Biochemist: Which surface does this nanobody cover on precorrin-2 dehydrogenase from Bacillaceae?

The target is: MLYPMMMNLKGKSAVIIGGGAIAERKAAGLIEAGAAVTIISPQVTAGLCKLISEEKCTWKEKCFENKDAAGFFIIIAATDNLLVNREVKQAASDNQLVLMIDDPHLSDFQVPAMVRRGKLTLTVSTDGASPKLAKKIKKQLSQTYDERYVNYLEFLQQSRRFILENVRDPAWKSRLLEQMISDEFLHETDRKAAFQKLYESYLTGMGQSRTL

The starting binder is: EVQLVESGGGVVQPGGSLRLSCAASGFTFSDYIMYWYRQAAGIERELIAAIGRQGATLYVDSVKGRFTISRDNSENTMYLQMNSLRAEDTGLYYCARAEQASSYKGLRKSSVGSWGQGTLVTVSS

Co-folded model of the target and the binder:
Amino acid sequence: MLYPMMMNLKGKSAVIIGGGAIAERKAAGLIEAGAAVTIISPQVTAGLCKLISEEKCTWKEKCFENKDAAGFFIIIAATDNLLVNREVKQAASDNQLVLMIDDPHLSDFQVPAMVRRGKLTLTVSTDGASPKLAKKIKKQLSQTYDERYVNYLEFLQQSRRFILENVRDPAWKSRLLEQMISDEFLHETDRKAAFQKLYESYLTGMGQSRTL
Amino acid sequence: EVQLVESGGGVVQPGGSLRLSCAASGFTFSDYIMYWYRQAAGIERELIAAIGRQGATLYVDSVKGRFTISRDNSENTMYLQMNSLRAEDTGLYYCARAEQASSYKGLRKSSVGSWGQGTLVTVSS
């Protein structure tokens, strides 16, 4: 059973052994998470070439050697040659996190199916029981939690900050925070105006509702 | 010239053991992934074991736990220790070298650059 966690990769280094489509997708995700990414491969995809030319990752145009594993927090073995991938795992130290694309049993972690909407991240894992079901659930989550959530979570963050700074009654604080996550605010065309009206209503009704 | 010379084949009873050797010359042996292939009568050659430059190994399920691939880079020699032999292990055993040093390409027959002549293993009572 894997332990689910959100990992902070800012300031961490990662190396990807391989230059194909899987390596490209992993590189893009690690770059987005703030990791310093190095690609070690004799050839790379056009997509990786673009990332390299934009200086978003570093390319070492060579095949893997054992000394290449040193100094990285994350190592991804993503070649089409299973022996090279095992050599990568063998070269890694115990304190390095290794993902073997071809062998989950030799891997220290997995990268699950993911839906991201700004500050909202949703992931789906079935522990390999059904990749098709994980993909189906991911699609359903993607449709339920659509692009409206990008701006909605920005609004919730700002509104939460205001409530925590300006509302001292714990019961009212909790009630206002709960109302902010209602479907009314999700669907609202002018969330700032709706929030201001709600806050003014709280100010007016504060004495009446203190005993709730 | 790249040369791969197998030896150690022979006739053995079921349950017996054999040790195959592959003497390599004409290239820097330590730079290459090496393979053992097997060809039974009427069947195309099949990969049975592979060994990386630094000793990582892979086996097909039918030989896993019975066969051990190894290499001695100082002697430019690869080995296949075959234990608990079965009649279905009968065939011509080939030493093979990857087409390119340090290739990231998969473990396919098309990725083989050089073959030995083969050594015959017969498992019969």
């Amino acid at each position: 059973m894997l332990y689910p966690m959100m990992m902070n990769l800012k300031g961490k280094s990662a190396v990807i052994i391989g230059g194909g489509a899987i390596a490209e997708r992993k590189a893009a995700g690690l770059i987005e998470a703030g990791a310093a990414v190095t690609i070690i491969s004799p050839q790379v995809t056009a997509g990786l070439c673009k990332l390299i030319s934009e200086e978003k990752c570093t390319w070492k145009e060579k095949c893997f050697e054992n000394k290449d594993a040193a100094g990285f927090f994350i190592i991804i073995a993503a070649t089409d040659n299973l022996l090279v991938n095992r050599e990568v795992k063998q070269a890694a130290s115990d304190n390095q996190l290794v993902l073997m694309i071809d062998d989950p049993h030799l891997s220290d972690f997995q990268v699950p199916a993911m839906v991201r909407r700004g500050k909202l991240t949703l992931t789906v894992s079935t522990d390999g029981a059904s990749p098709k079901l994980a993909k189906k659930i991911k699609k359903q989550l993607s449709q339920t939690y659509d692009e409206r959530y990008v701006n909605y979570l920005e609004f919730l963050q700002q509104s939460r900050r205001f409530i925590l700074e300006n509302v001292r009654d714990p019961a009212w604080k909790s009630r206002l925070l709960e109302q902010m996550i209602s479907d009314e605010f999700l669907h609202e065309t002018d969330r700032k105006a709706a929030f201001q009206k709600l806050y003014e209503s709280y100010l007016t009704g504060m004495g009446q509702s203190r005993t709730l | 010239e790249v040369q791969l010379v197998e030896s150690g084949g022979g006739v053995v009873q079921p349950g017996g053991s054999l040790r195959l050797s592959c003497a390599a010359s004409g290239f820097t042996f330590s730079d290459y992934i090496m393979y053992w292939y097997r060809q039974a009568a009427g069947i195309e050659r099949e990969l049975i074991a592979a060994i990386g430059r630094q000793g990582a190994t892979l086996y097909v399920d039918s030989v896993k736990g019975r066969f051990t691939i190894s290499r001695d880079n100082s002697e430019n020699t690869m080995y296949l220790q075959m234990n608990s032999l079965r009649a279905e292990d009968t065939g011509l055993y080939y030493c093979a070298r990857a087409e390119q040093a340090s290739s990231y390409k998969g473990l396919r027959k098309s990725s083989v650059g050089s073959w030995g002549q083969g050594t015959l293993v017969t498992v019969s009572s």

Structural biologist: Mostly loops and a neighboring helix. With each chain numbered sequentially, not by an antibody scheme, the binder's CDR1 and CDR2 meet the target helix around Leu83 and Glu87, while CDR3 reaches the target loops around Pro42, Cys63 and Asn81. All structures and binding outcomes here are computed, not measured.

Biochemist: Take S102R with G106R in CDR3. Binder Ser102 rests against target Cys63, and Gly106 only grazes target Asp80 and Asn81. Does this variant bind more tightly than the start?

Structural biologist: Yes, it is predicted to, and it becomes the running best. Arg102 keeps the contact and forms a salt bridge with target Glu65, while Arg106 lies against target Asp80, although binder Arg53 loses its bridge to target Glu87. Positive charge plausibly suits these acidic loops, but neither mutation can take sole credit.

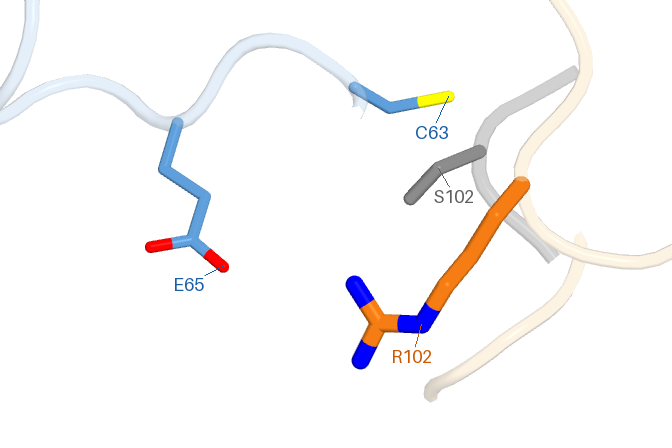
S102R beside target Cys63 and Glu65, with the old side chain gray, the new one orange and target residues blue. Throughout, dashed lines are the polar contacts of just the one model drawn; the text follows the consensus of the predictions, so the two can differ.

Biochemist: Binder Tyr104, in CDR3, nestles among target Ile17, Gly18, Ser41, Pro42, Cys63, Thr79 and Val84, and hydrogen-bonds to the backbone of target Ile40 and Phe64. What does Y104W do to the interaction?

Structural biologist: It loosens the predicted interaction greatly. No reliable binding arrangement emerges, so I can only infer that the larger indole fits this niche poorly.

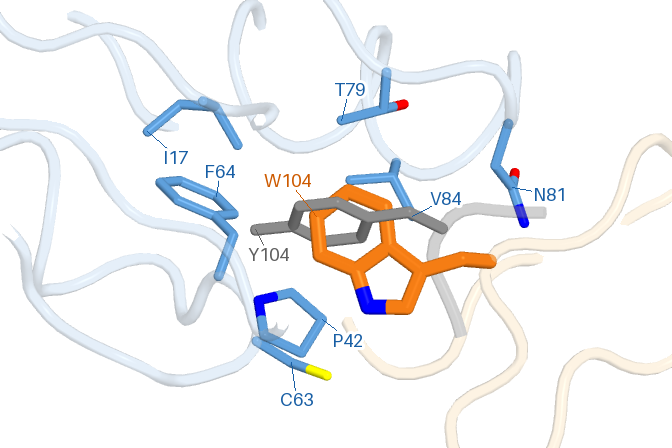
Y104W among target residues including Ile17, Pro42, Cys63 and Phe64.

Biochemist: Next door, binder Lys105 hydrogen-bonds through its backbone to target Asn81. Would K105L be preferred over the running best?

Structural biologist: No, the running best is expected to bind far better, and the variant cannot be placed with confidence. Leucine has the same backbone, so that bond doesn't explain the result.

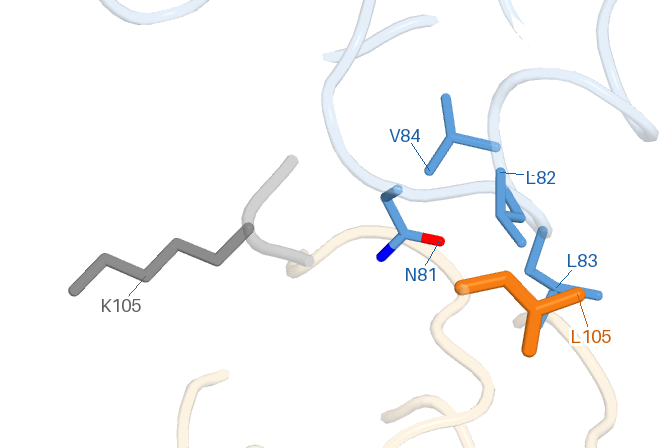
K105L laid onto the earlier design's pose, near target Asn81, Leu82, Leu83 and Val84.

Biochemist: Now R53N with Y104I. Besides the tyrosine in its niche, this replaces CDR2's Arg53, which hydrogen-bonds to the backbone of target Phe64 and, through its own backbone, to target Glu87. Does binding stay intact?

Structural biologist: No, modelled binding is severely impaired, with no trustworthy complex to inspect. Isoleucine lacks both tyrosine's ring and its hydroxyl, a plausible cause, but the two effects cannot be separated.

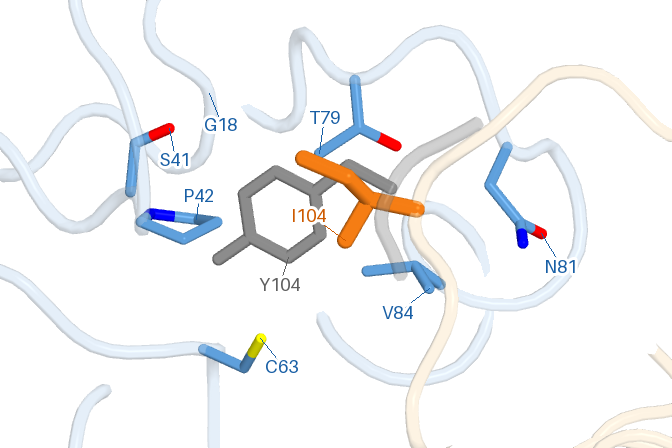
Y104I with nearby target residues including Ser41, Pro42, Cys63 and Thr79.

Biochemist: In CDR1, Ile33 leans on target Leu83. Would I33Q bind better or worse than the running best?

Structural biologist: Better, by prediction, so it is carried forward. Gln33 still touches target Leu83 and adds a hydrogen bond to target Asn81. Elsewhere, binder Arg53 gains a salt bridge to target Glu65, and binder Ser103 loses its backbone bond to target Asn81. Glutamine may suit a spot where a hydrophobic side chain borders a polar one.

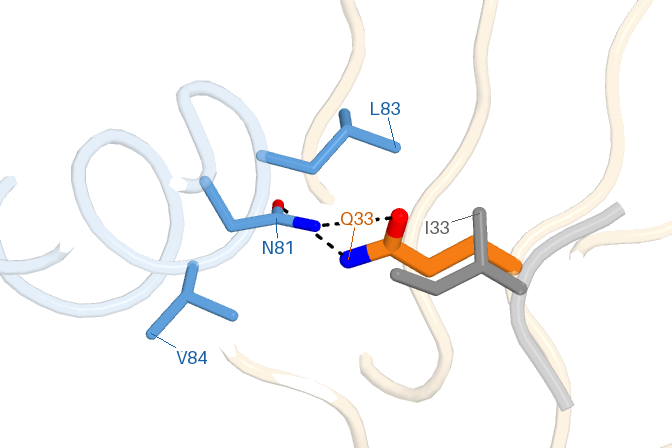
I33Q beside target Asn81, Leu83 and Val84.

Biochemist: Y104F removes just the hydroxyl that binder Tyr104 offers to the backbone of target Ile40 and Phe64. Does this variant bind more tightly?

Structural biologist: No, computed binding is much weaker. The ring still meets target Pro42, Cys63, Thr79 and Val84, but both side-chain hydrogen bonds disappear, as do the salt bridges from binder Arg102 and Arg106. The hydroxyl probably anchors the loop in a way that packing alone cannot.

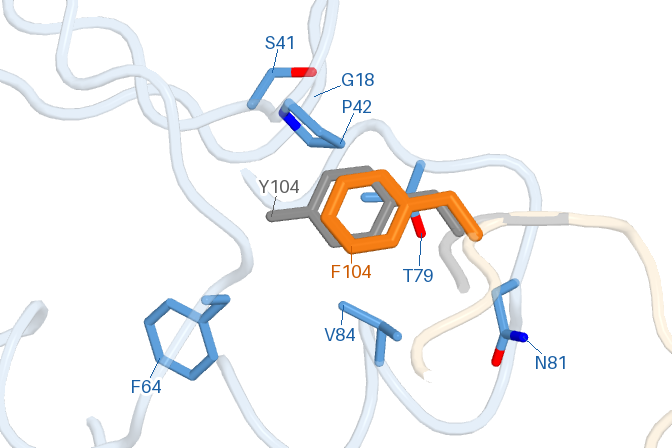
Y104F among target residues including Pro42, Phe64, Thr79 and Val84.

Biochemist: And what does Y104H do, replacing that same hydrogen-bonded tyrosine?

Structural biologist: Nothing notable; the predicted interaction holds, and the running best keeps tyrosine. His104 touches less of the niche but still hydrogen-bonds to the backbone of target Phe64, while several CDR2 bonds rearrange. Set beside phenylalanine, this suggests that a well-placed polar group matters more than ring size.

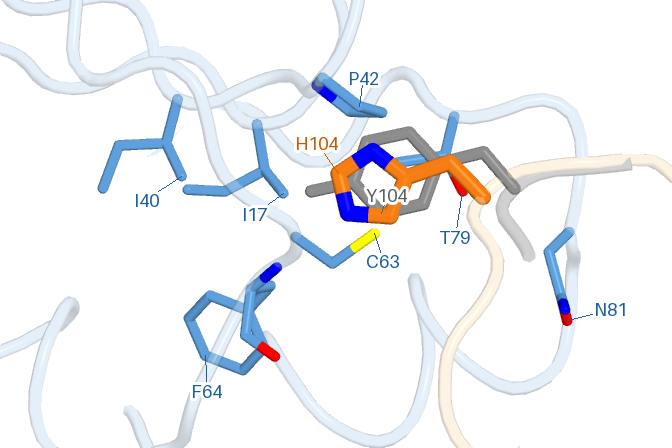
Y104H with target residues including Ile40, Pro42, Cys63 and Phe64.

Biochemist: Consider I51F with R102L. CDR2's Ile51 hardly reaches target Leu83, and binder Arg102 pairs with target Glu65. Would this variant be preferred?

Structural biologist: No, neither design is predicted to bind better, so the pair is left behind. Phe51 remains peripheral, and Leu102 settles against target Cys63. The salt bridges from binder positions 53, 102 and 106 all go, while CDR3 gains backbone bonds to target Asp80 and Asn81, which may compensate.

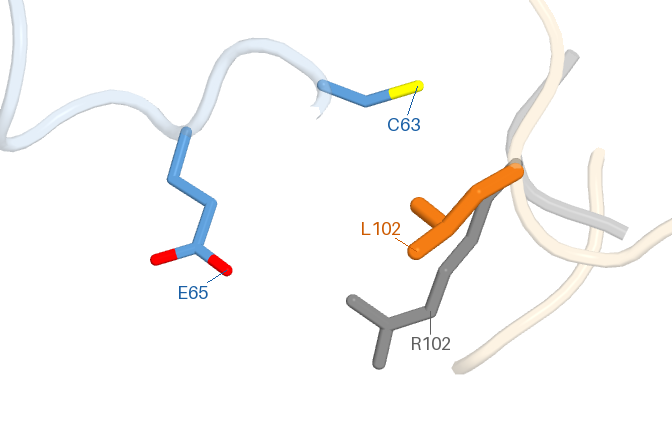
R102L beside target Cys63 and Glu65.

Biochemist: Y104W with R106G changes both the niche tyrosine and the arginine now bridging to target Asp80. Does that leave binding intact?

Structural biologist: No, it impairs predicted binding. Trp104 lies in the niche without tyrosine's hydrogen bonds, and Gly106 gives up the salt bridge. Either loss could contribute.

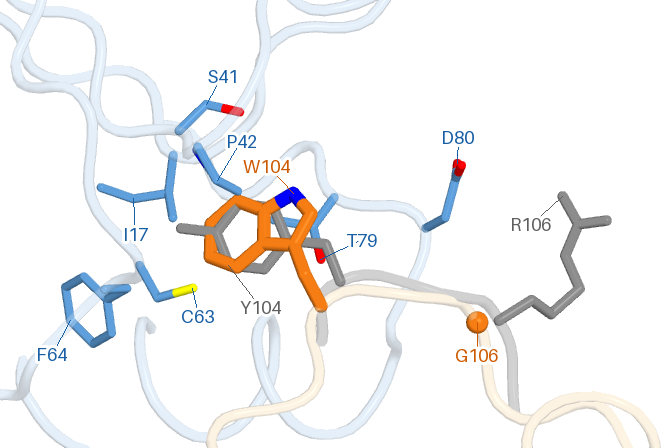
Y104W and R106G with target residues including Pro42, Cys63, Phe64 and Asp80.

Biochemist: How about A50F with Q54K in CDR2? Ala50 touches target Leu83, while Gln54 hydrogen-bonds with target Phe64, Asn66 and Glu87. Better or worse?

Structural biologist: Far worse than the running best in the prediction, which finds no dependable arrangement. Phenylalanine might crowd the target helix, or lysine might disrupt glutamine's bonding network, but neither is isolated here.

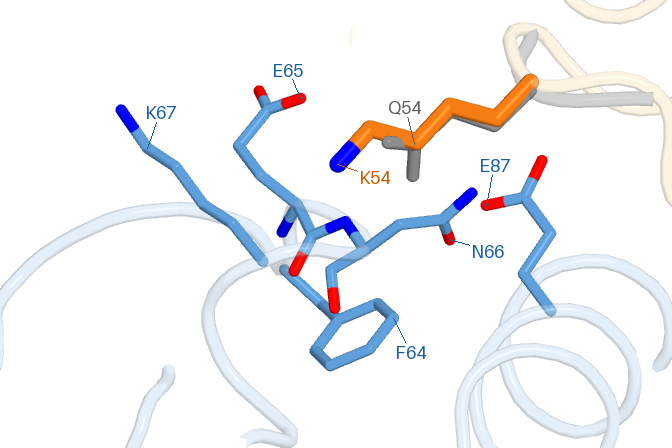
Q54K laid onto the earlier design's pose, near target Phe64, Glu65, Asn66, Lys67 and Glu87.

Biochemist: Then R53P with R106G. Binder Arg53 bonds with target Phe64, Glu65 and Glu87, and binder Arg106 pairs with target Asp80. Does this variant bind more tightly?

Structural biologist: Yes, modelled binding is tighter, and both mutations enter the running best. Neither new residue makes much contact, and several polar links vanish, including binder Gln33's bond to target Asn81 and binder Arg102's salt bridge. However, binder Ser103 regains its backbone bond to target Asn81, and binder Tyr104 adds packing against target Phe64. Proline might stiffen CDR2 helpfully, but the contacts don't clearly explain the gain or assign it to either mutation.

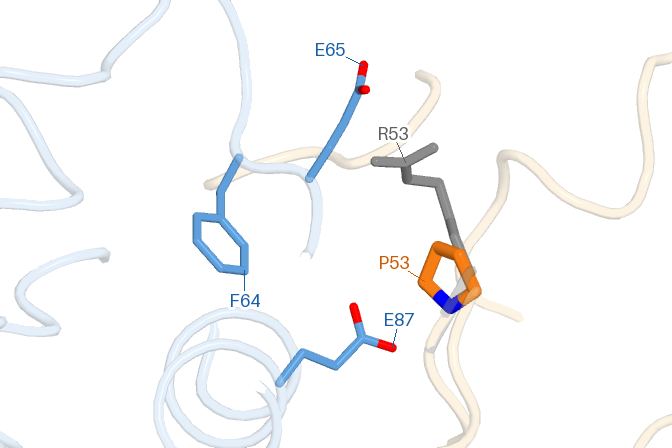
R53P near target Phe64, Glu65 and Glu87.

Biochemist: What do Q54L and L58I do together? In CDR2, Gln54 now bonds with target Asn66 and Glu87, and Leu58 lies across target Leu82, Leu83 and Arg86.

Structural biologist: Little; the computed interaction holds, and the running best is unchanged. Leu54 loses the hydrogen bond to target Asn66 but preserves the packing and the backbone bond to target Glu87, while Ile58 keeps leucine's partners. Shape may count for more here than that side-chain bond.

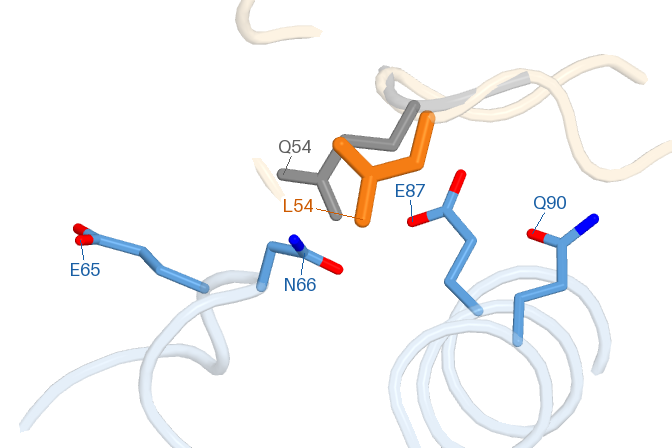
Q54L beside target Glu65, Asn66, Glu87 and Gln90.

Biochemist: Binder Arg102 now rests on target Cys63 and Glu65, with binder Tyr104 still bonded into its niche. Would R102T with Y104H be preferred?

Structural biologist: No, the running best is predicted to bind better. Thr102 reaches only target Cys63, His104 loses the bond to target Ile40 and some packing, and binder Gln54 lets go of target Asn66. Histidine alone is tolerated in an earlier background, so threonine may be responsible, but so may the combination or the changed background.

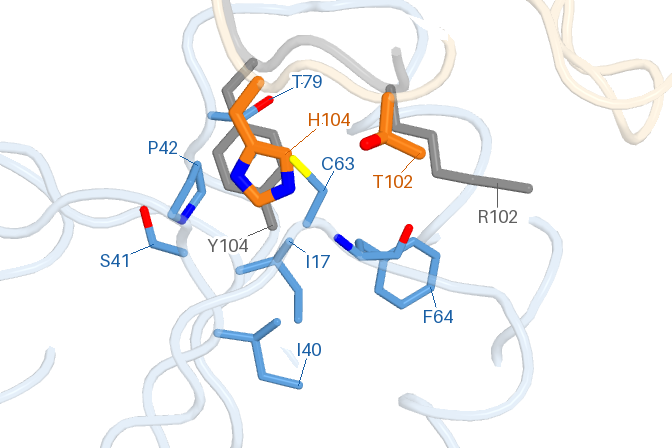
Y104H and R102T with target residues including Ile40, Pro42, Cys63 and Phe64.

Biochemist: Binder Gln33 currently just sits against target Leu83. Does Q33Y leave binding intact?

Structural biologist: No, expected binding falls sharply. Tyr33 actually adds contact with target Val84 and a hydrogen bond to target Glu87, though binder Leu58 parts from target Arg86. The bulky ring might shift how the binder sits on the helix, but the contacts hardly account for so large a drop.

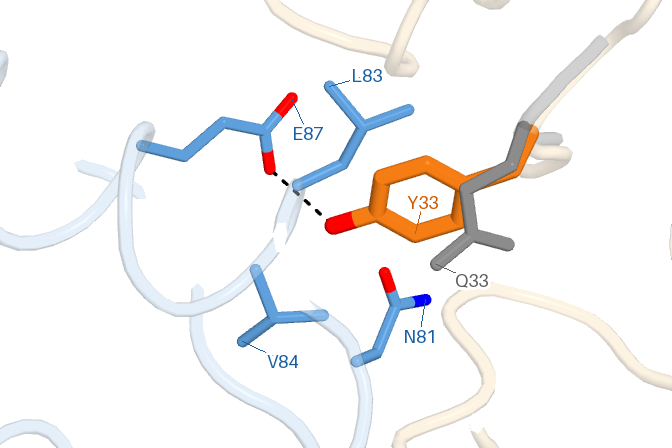
Q33Y beside target Asn81, Leu83, Val84 and Glu87.

Biochemist: CDR3's Leu107 also touches target Leu83. Would L107R bind better or worse?

Structural biologist: Much worse, as modelled, and with no convincing placement on the target. A charged side chain probably makes a poor partner for that hydrophobic patch.

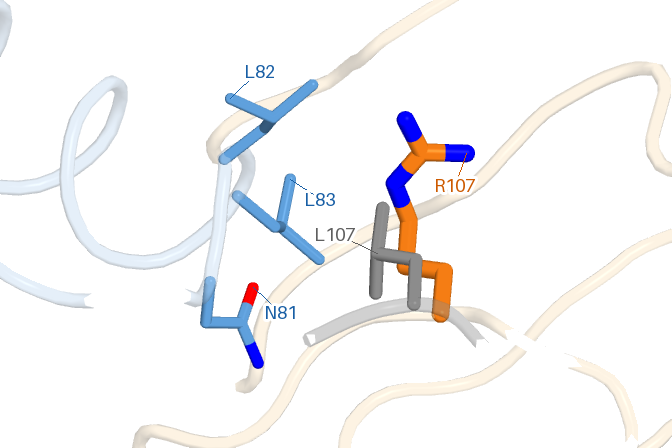
L107R near target Asn81, Leu82 and Leu83.

Biochemist: In the present background, binder Tyr104 both presses against target Phe64 and bonds to its backbone. Does Y104W alone bind more tightly here?

Structural biologist: No, predicted binding is weaker. Trp104 touches most of the same target residues but makes none of tyrosine's hydrogen bonds, including the backbone links to target Asp80 and Asn81. Again, packing seems unable to replace polar anchoring.

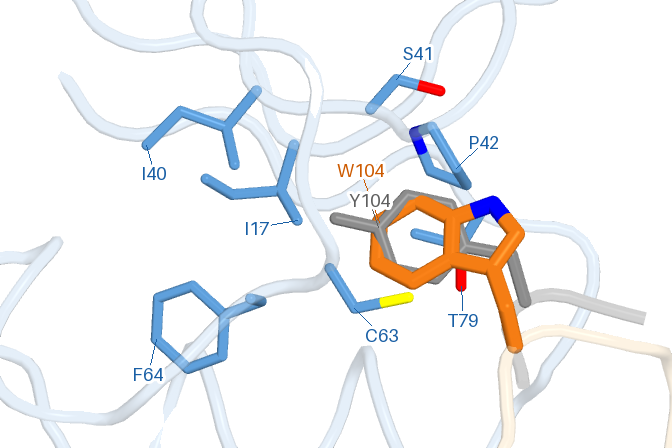
Y104W among target residues including Ile17, Ile40, Pro42 and Phe64.

Biochemist: Which design ranks highest overall?

Structural biologist: The one carrying I33Q, R53P and S102R, with binder position 106 back at glycine. It is predicted to bind far better than the start, with a confidently modelled interface.

Its sequence is: EVQLVESGGGVVQPGGSLRLSCAASGFTFSDYQMYWYRQAAGIERELIAAIGPQGATLYVDSVKGRFTISRDNSENTMYLQMNSLRAEDTGLYYCARAEQARSYKGLRKSSVGSWGQGTLVTVSS

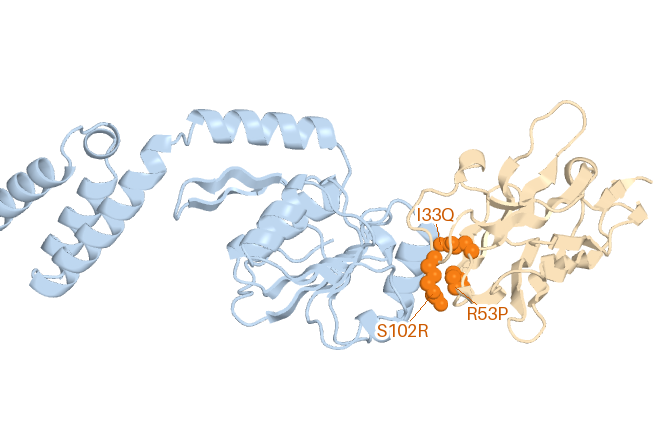
The whole final complex, with the target pale blue, the binder pale orange and side chains that differ from the start as orange spheres.

Biochemist: So what does this target want from a binder?

Structural biologist: The predictions favor a ring at binder position 104 that hydrogen-bonds to the backbone of target Phe64. Tyrosine does this, and histidine matches it in one background, whereas phenylalanine and tryptophan fall short. Around it, the CDR3 backbone holds target Asp80 and Asn81.

They also favor covering target Leu83 with the binder's Gln33, small Ala50 and aliphatic Leu58 and Leu107. Binder positions 54 and 58 tolerate leucine and isoleucine together. Arginine at 102, facing target Cys63 and Glu65, and proline at 53 are favored too, though each is supported only as part of a pair.

They argue against tyrosine at binder position 33, leucine at 105, arginine at 107, and A50F combined with Q54K. Extra salt bridges or added contacts do not by themselves promise tighter predicted binding on this surface.